The target is a bacterial TfoX N-terminal domain-containing protein, possibly just one domain of it. The site is a set of strands and adjoining loops, with aromatic and methionine side chains among several lysines.

Target sequence: MAYDKEIEARIKKVISPWKDRDEKKMFGGVCHLLNGKMFCGIYKNLLILRLGEEHSKDALKLPFVRPFDITGKPMKGWVMVGKEGFKGDHALRAWLNQARKYVRTL

The starting design is an 82-residue minibinder: GPEDFSLDGVDLETLPPSVLVVFYMMLMMRVNAHKMENGGRLSRAERRAVRRSLRRLRRVLRRHRDDPEAREVIEHIEEYLA

The two are predicted to dock like this:
């Protein structure tokens, strides 16, 4: 019903060799964590990524990337990426590695 | 429906702040996706469920103010509820 199982399978293929990861399913979505810190989430075909403030500013220059903004104020360090932004496996891997790199600094 | 946004039956008080933050992020991800699909609309019942879940998260997160991530999430919840 909620998250796209094909997209989740693509994510798991990338992150399966990563150590200290966990996942949580809630509200129909899936969230992936490294060492207890969330780095990505998926609901339907919508991907949320934790990139940190600096890299989020660069990512937001892309047309398929939007702020994670529910209240009119973006959550600093988080972005949403539409399916066009991770259509290819290379792009998906790049996003996930960038989020991993950030989360490991926490 | 409102059940899609509910934390009823989850014992939040036994969860570490890192998991509470995850629940907050997942709830807001679901809200955002729902609004994108429904032209920016939550039903009245759905809006009440989201607000109730956020108030529950805030109450428990306030016990973890020593965690900077918990403090940040509390601020965002307070802004949403304002």
């Amino acid at each position: 019903m909620a998250y796209d199982k094909e997209i989740e399978a693509r994510i798991k293929k990338v992150i399966s060799p990563w150590k200290d990861r966990d996942e949580k399913k809630m509200f129909g979505g899936v969230c992936h964590l490294l060492n207890g810190k969330m780095f990505c989430g998926i609901y339907k075909n919508l991907l949320i990524l934790r990139l940190g403030e600096e890299h989020s500013k660069d990512a937001l220059k892309l047309p398929f990337v939007r702020p994670f903004d529910i209240t009119g104020k973006p959550m600093k360090g988080w972005v949403m990426v539409g399916k066009e932004g991770f259509k290819g496996d290379h792009a998906l891997r790049a996003w996930l590695n960038q989020a991993r790199k950030y989360v490991r600094t926490l | 429906g409102p059940e899609d946004f509910s934390l009823d039956g989850v014992d939040l008080e036994t969860l570490p702040p890192s998991v509470l933050v995850v629940f907050y992020m997942m709830l807001m991800m679901r809200v955002n996706a729902h609004k994108m699909e429904n032209g920016g609309r939550l039903s009245r019942a759905e809006r009440r469920a989201v607000r109730r879940s956020l108030r529950r998260l805030r109450r428990v997160l306030r016990r973890h103010r020593d965690d900077p991530e918990a403090r940040e999430v509390i601020e965002h919840i307070e802004e949403y509820l304002a």

All structures and effects on binding here are computational calls on a predicted interface, with nothing measured. Each trial is compared with the parent, the best design so far.

Trial 1 makes the replacements L27Y and E69K, and the complex is likely much looser than the parent's. No reliable pose emerges. The parent's Leu27 rests on target Phe27, and its Glu69 forms salt bridges with target Lys37 and Arg50. A lysine there could be repelled, though either replacement may be responsible.

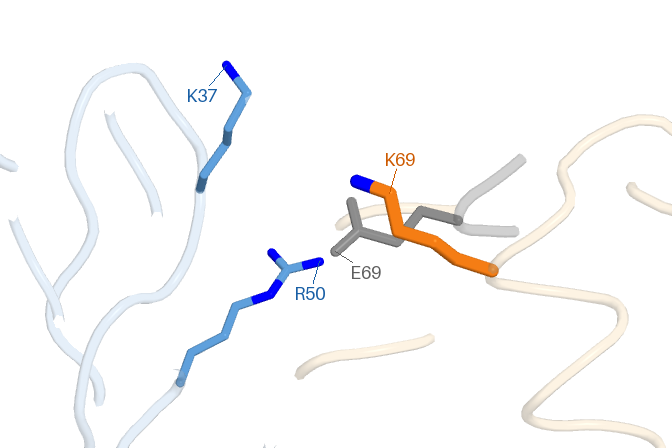
E69K near target Lys37 and Arg50, with the old side chain gray, the new one orange and target residues blue. These views use one predicted model apiece and draw its polar contacts as dashes; the text counts only contacts that most of the models share.

Here's my read on trial 2, R30Y with E72Q: probably no real difference in affinity. Binder Tyr30 keeps arginine's contact with target Phe27 but loses its hydrogen bond to Tyr43. Binder Gln72 newly reaches target Met75 and hydrogen-bonds to the Lys76 backbone, perhaps offsetting that. Neither is kept.

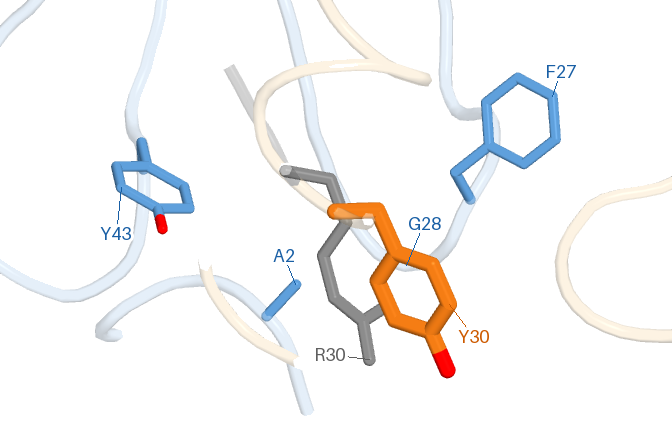
R30Y with target Phe27, Gly28 and Tyr43.

With L27F and M29F in trial 3, binding is expected to decrease sharply. The model cannot place this variant confidently. The parent's Met29 fits against target Gly41, Ile42, Tyr43, Ile48 and Phe68, where a rigid ring may fit less easily than a flexible chain.

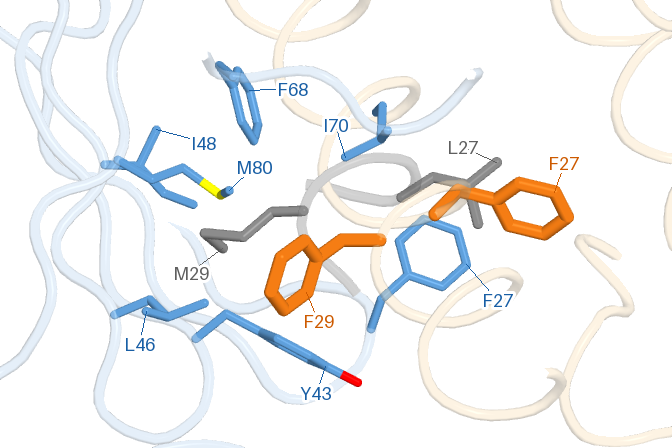
M29F and L27F with target Phe27, Tyr43, Ile48 and Phe68.

Trial 4 combines F23W, L27K and E37K, which are predicted to make the binder bind far worse. There is no dependable pose. In the parent, Phe23 touches target Met26, Leu27 touches target Phe27, and Glu37 pairs with target Lys44. The new lysines remove a hydrophobic side chain and reverse a matched charge, both plausible costs.

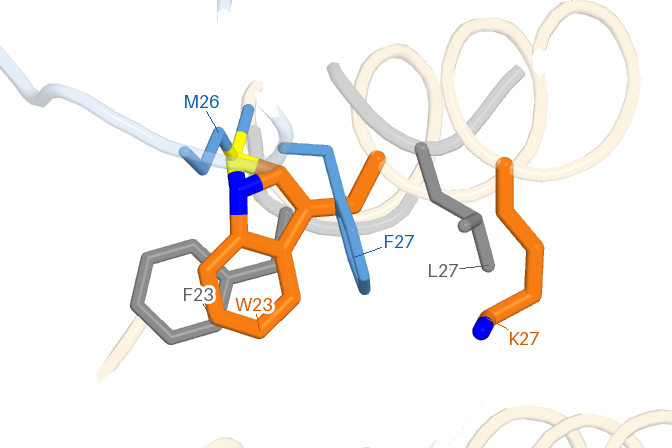
F23W and L27K with target Met26 and Phe27.

The computed binding call for trial 5, S18T with L27F, is a large loss. Again the pose is unresolved. Binder Ser18 only grazes target Gly36, so I suspect the replacement of Leu27 beside target Phe27, although the two aren't separated.

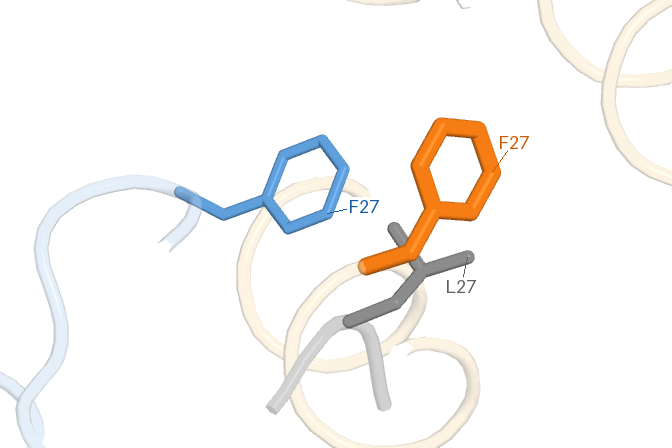
L27F beside target Phe27.

In trial 6, the complex bearing N32Q and M36Q is likely looser than the parent's. Binder Gln32 retains asparagine's contact with target Ile70 but loses Met80, while Gln36 gives up methionine's hold on target Leu46. Less hydrophobic packing is a reasonable explanation.

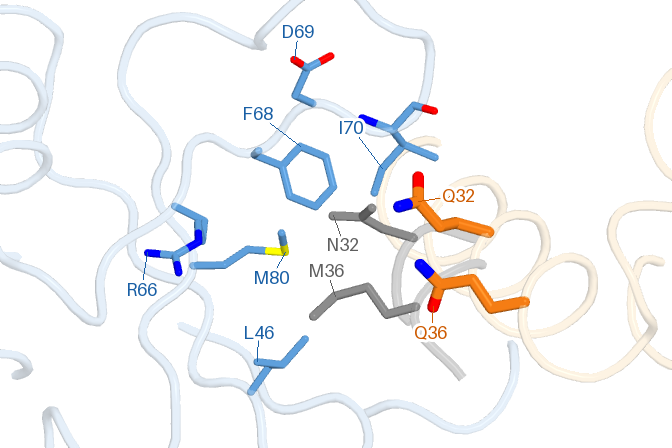
N32Q and M36Q with target Leu46, Ile70 and Met80.

My read on trial 7, L27F with M29Y, is probably a large loss in affinity. No convincing pose is found. Tyrosine may crowd the space binder Met29 occupies by target Tyr43 and Ile48, but L27F confounds that inference.

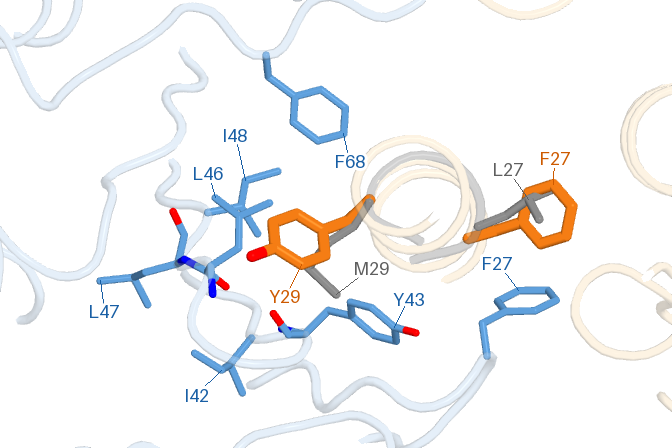
M29Y and L27F laid onto the parent's pose, with target Phe27, Tyr43, Ile48 and Phe68.

Once M26R and N32Q are made in trial 8, binding is expected to fall steeply. The binder's placement becomes uncertain. The parent's Met26 lies along target Lys24 to Met26 and Gly29 to Cys31, where burying a charge could be costly. N32Q also appeared in the milder predicted loss of trial 6, which points toward the arginine.

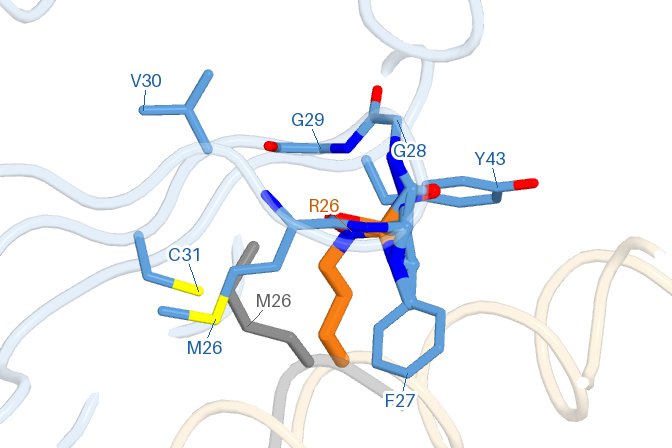
M26R with target Met26, Phe27, Val30 and Cys31.

Trial 9 brings V19W, Y24V and E37R, predicted to make the binder bind worse. Binder Trp19 covers target Lys24 and Met26, where valine only brushed Lys24. However, binder Val24 loses tyrosine's contact with target Met75, and Arg37 puts a like charge beside target Lys44 in place of a salt bridge. Those costs may outweigh the added packing.

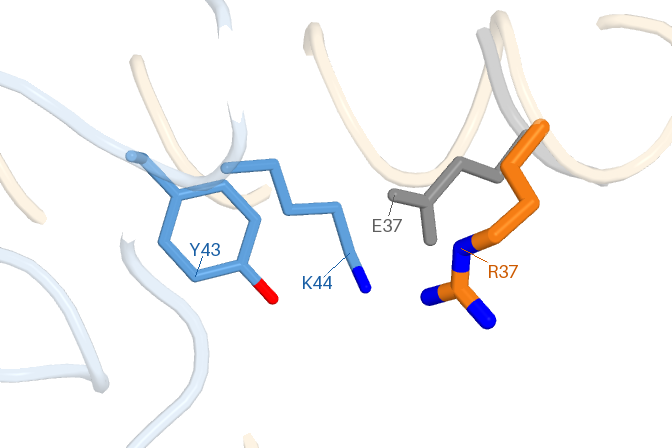
E37R with target Tyr43 and Lys44.

The computed call for trial 10, M25G with M26F, is a gain in binding. The pose shifts. Binder Gly25 gives up methionine's packing against target Met38, Phe68, Met75 and Trp78. Binder Phe26 stays on target Gly29 to Cys31, leaves Lys24 to Met26, and reaches Phe27, Tyr43 and Ile48. Removing one side chain may let the neighboring ring settle into this hydrophobic patch. Both replacements enter the parent.

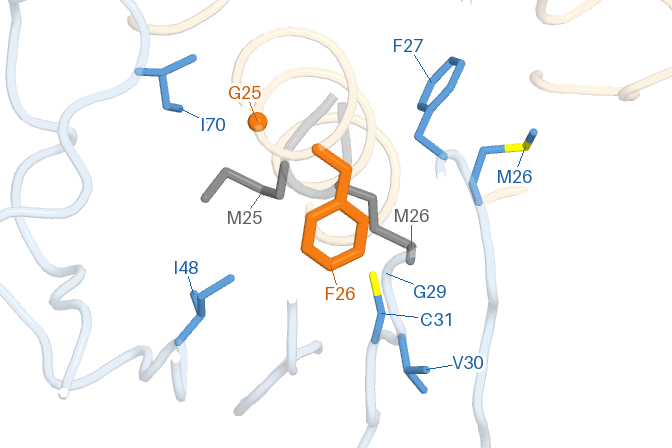
M26F and M25G with target Phe27, Val30, Cys31, Ile48 and Ile70.

With R30V and E72D in trial 11, the complex is likely looser than the parent's. Binder Val30 touches target Phe27 and Tyr43 but cannot make arginine's hydrogen bond to the Phe27 backbone, which may be the cost. Binder Asp72 loses only glancing contacts with target Pro74 to Lys76.

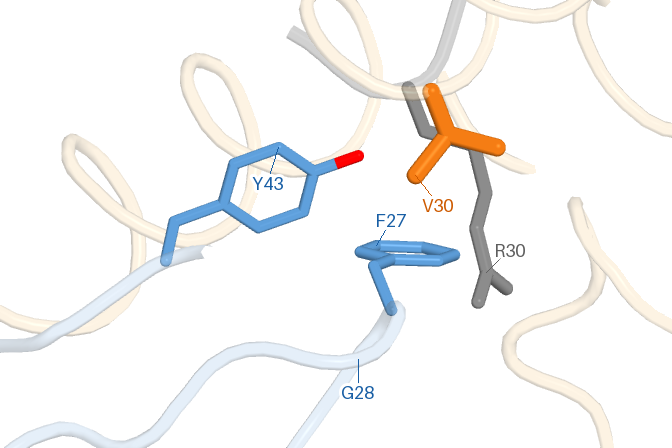
R30V with target Phe27, Gly28 and Tyr43.

Here's my read on trial 12, V22P with H76L and E79R: probably a major loss in affinity. No trustworthy pose remains. The parent's Val22 sits against target Cys31, Met38 and Trp78, and proline could distort its helix. Binder His76 and Glu79 both engage target Lys73, so Arg79 could also turn attraction into repulsion.

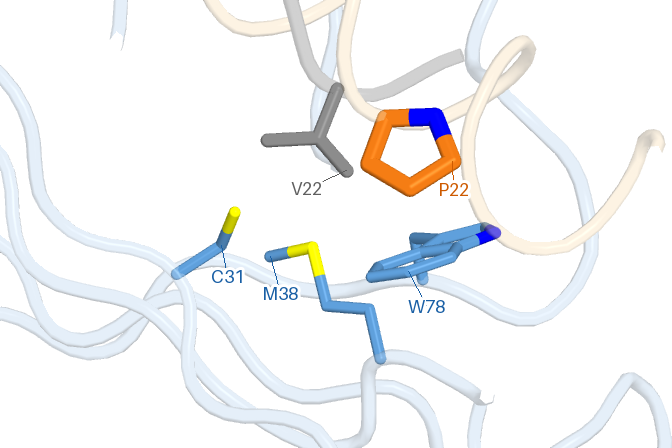
V22P with target Cys31, Met38 and Trp78.

For trial 13, F23W with E72D, binding is expected to increase. Binder Trp23 keeps phenylalanine's contacts with target Lys24 and Met26 and trades Cys31 for Phe27, while Asp72 has no consistent partner. The broader ring is the likelier contributor, which suggests that the lysines were the trouble in trial 4. Both replacements are carried forward.

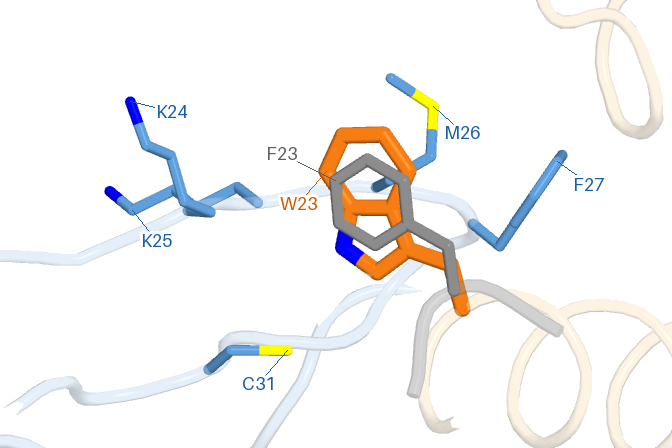
F23W with target Lys24, Met26, Phe27 and Cys31.

In trial 14, R30T, E69W and E79Q are predicted to make the binder bind better. Binder Thr30 preserves arginine's hydrogen bonds involving the target Phe27 backbone and Tyr43, and adds a side-chain bond to Tyr43. Its hydroxyl offers something the similarly shaped valine lacked.

Binder Trp69 exchanges glutamate's salt bridge to target Arg50 and hydrogen bond to Trp78 for packing against Arg50, Met75 and Trp78, a setting that suits a large aromatic face. Binder Gln79 drops the salt bridge with target Lys73. All three join the parent, with no way to divide the credit.

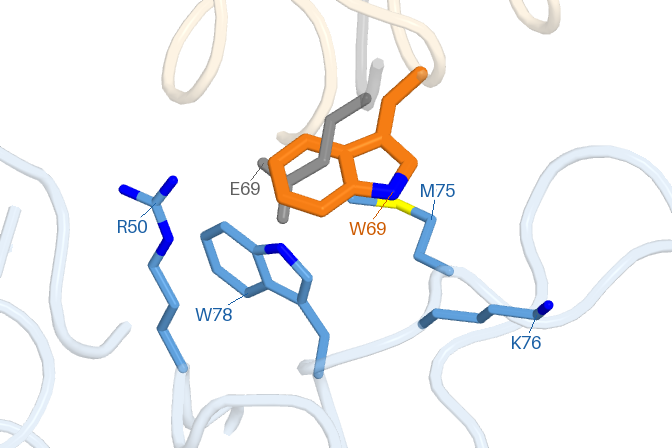
E69W with target Arg50, Met75, Lys76 and Trp78.

The computed binding call for trial 15, W23L with M29Y, is a large loss. Binder Leu23 reaches only target Met26, where tryptophan spanned Lys24 to Phe27. Binder Tyr29 keeps methionine's contact with target Tyr43 and adds Ile70, but binder Val19 and Val22 both lose target Cys31. The smaller side chain, the new ring or both may unsettle the helix.

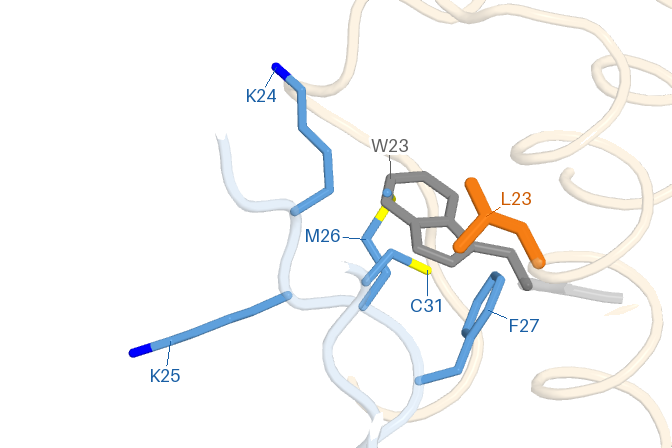
W23L with target Lys24, Lys25, Met26 and Phe27.

The complex bearing L27F and W69F, trial 16, is likely far looser than the parent's. Binder Phe27 still meets target Phe27, but binder Trp23 loses that contact, so the extra ring may displace its neighbor. Binder Phe69 keeps target Met75 and Trp78 while swapping Arg50 for Lys76.

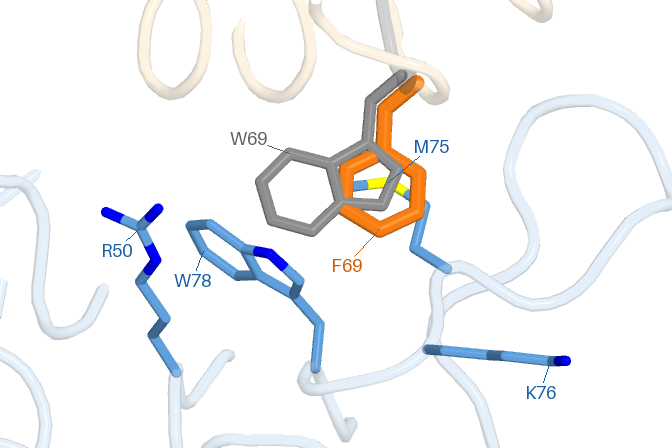
W69F with target Arg50, Met75, Lys76 and Trp78.

My read on trial 17, Y24Q with D72I, is probably a steep drop in affinity. Binder Tyr24 leans on target Ile70, whereas glutamine merely skims Thr71. In this parent, Asp72 forms a salt bridge with target Lys73, and isoleucine makes no lasting contact. Either loss could matter.

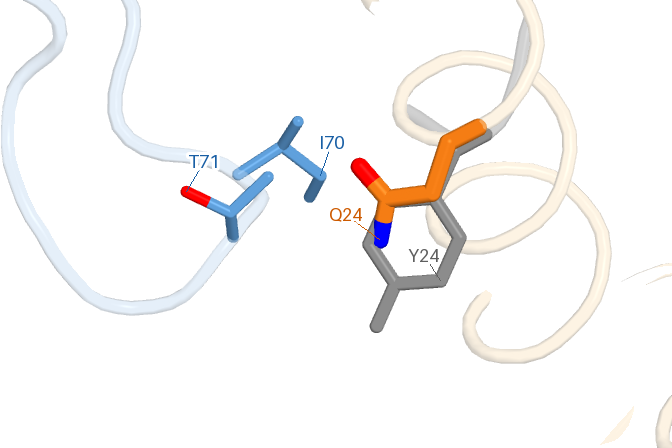
Y24Q with target Ile70 and Thr71.

The best design overall comes from trial 14 and carries F23W, M25G, M26F, R30T, E69W, E72D and E79Q. Its interface is confidently modelled, and it is predicted to bind far better than the start.

Final sequence: GPEDFSLDGVDLETLPPSVLVVWYGFLMMTVNAHKMENGGRLSRAERRAVRRSLRRLRRVLRRHRDDPWARDVIEHIEQYLA

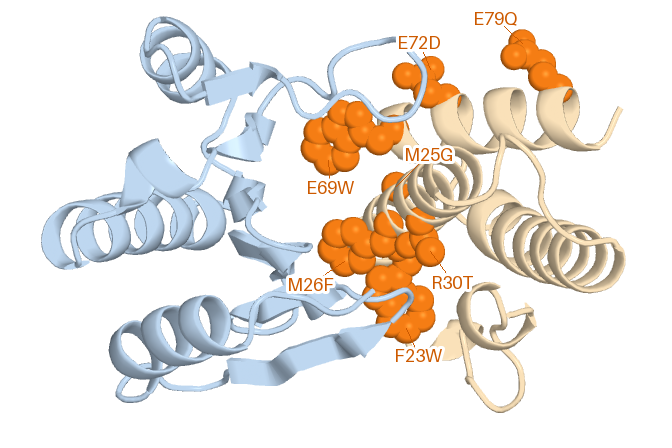
The final complex, with the target pale blue, the binder pale orange and side chains that differ from the start as orange spheres.

The predictions favor a mostly hydrophobic first helix on the binder. Its Val19 and Val22 cover target Cys31 and Met38, Trp23 spans target Lys24 to Phe27, and Tyr24 meets target Ile70. Binder Phe26, accompanied by Gly25, reaches target Val30, Tyr43 and Ile48, while a small hydrogen-bonding Thr30 suits the target's Phe27 backbone and Tyr43. On the third helix, they favor Trp69 against target Arg50, Met75 and Trp78, with Asp72 near target Lys73.

They also favor keeping binder Leu27 and Met29, since every variant replacing either has much weaker predicted binding. The other things to avoid are proline at binder position 22, smaller side chains at 23 and 24, and positive charge at 26, 37, 69 or 79. Every replacement was tried in combination, so each of these preferences remains an inference.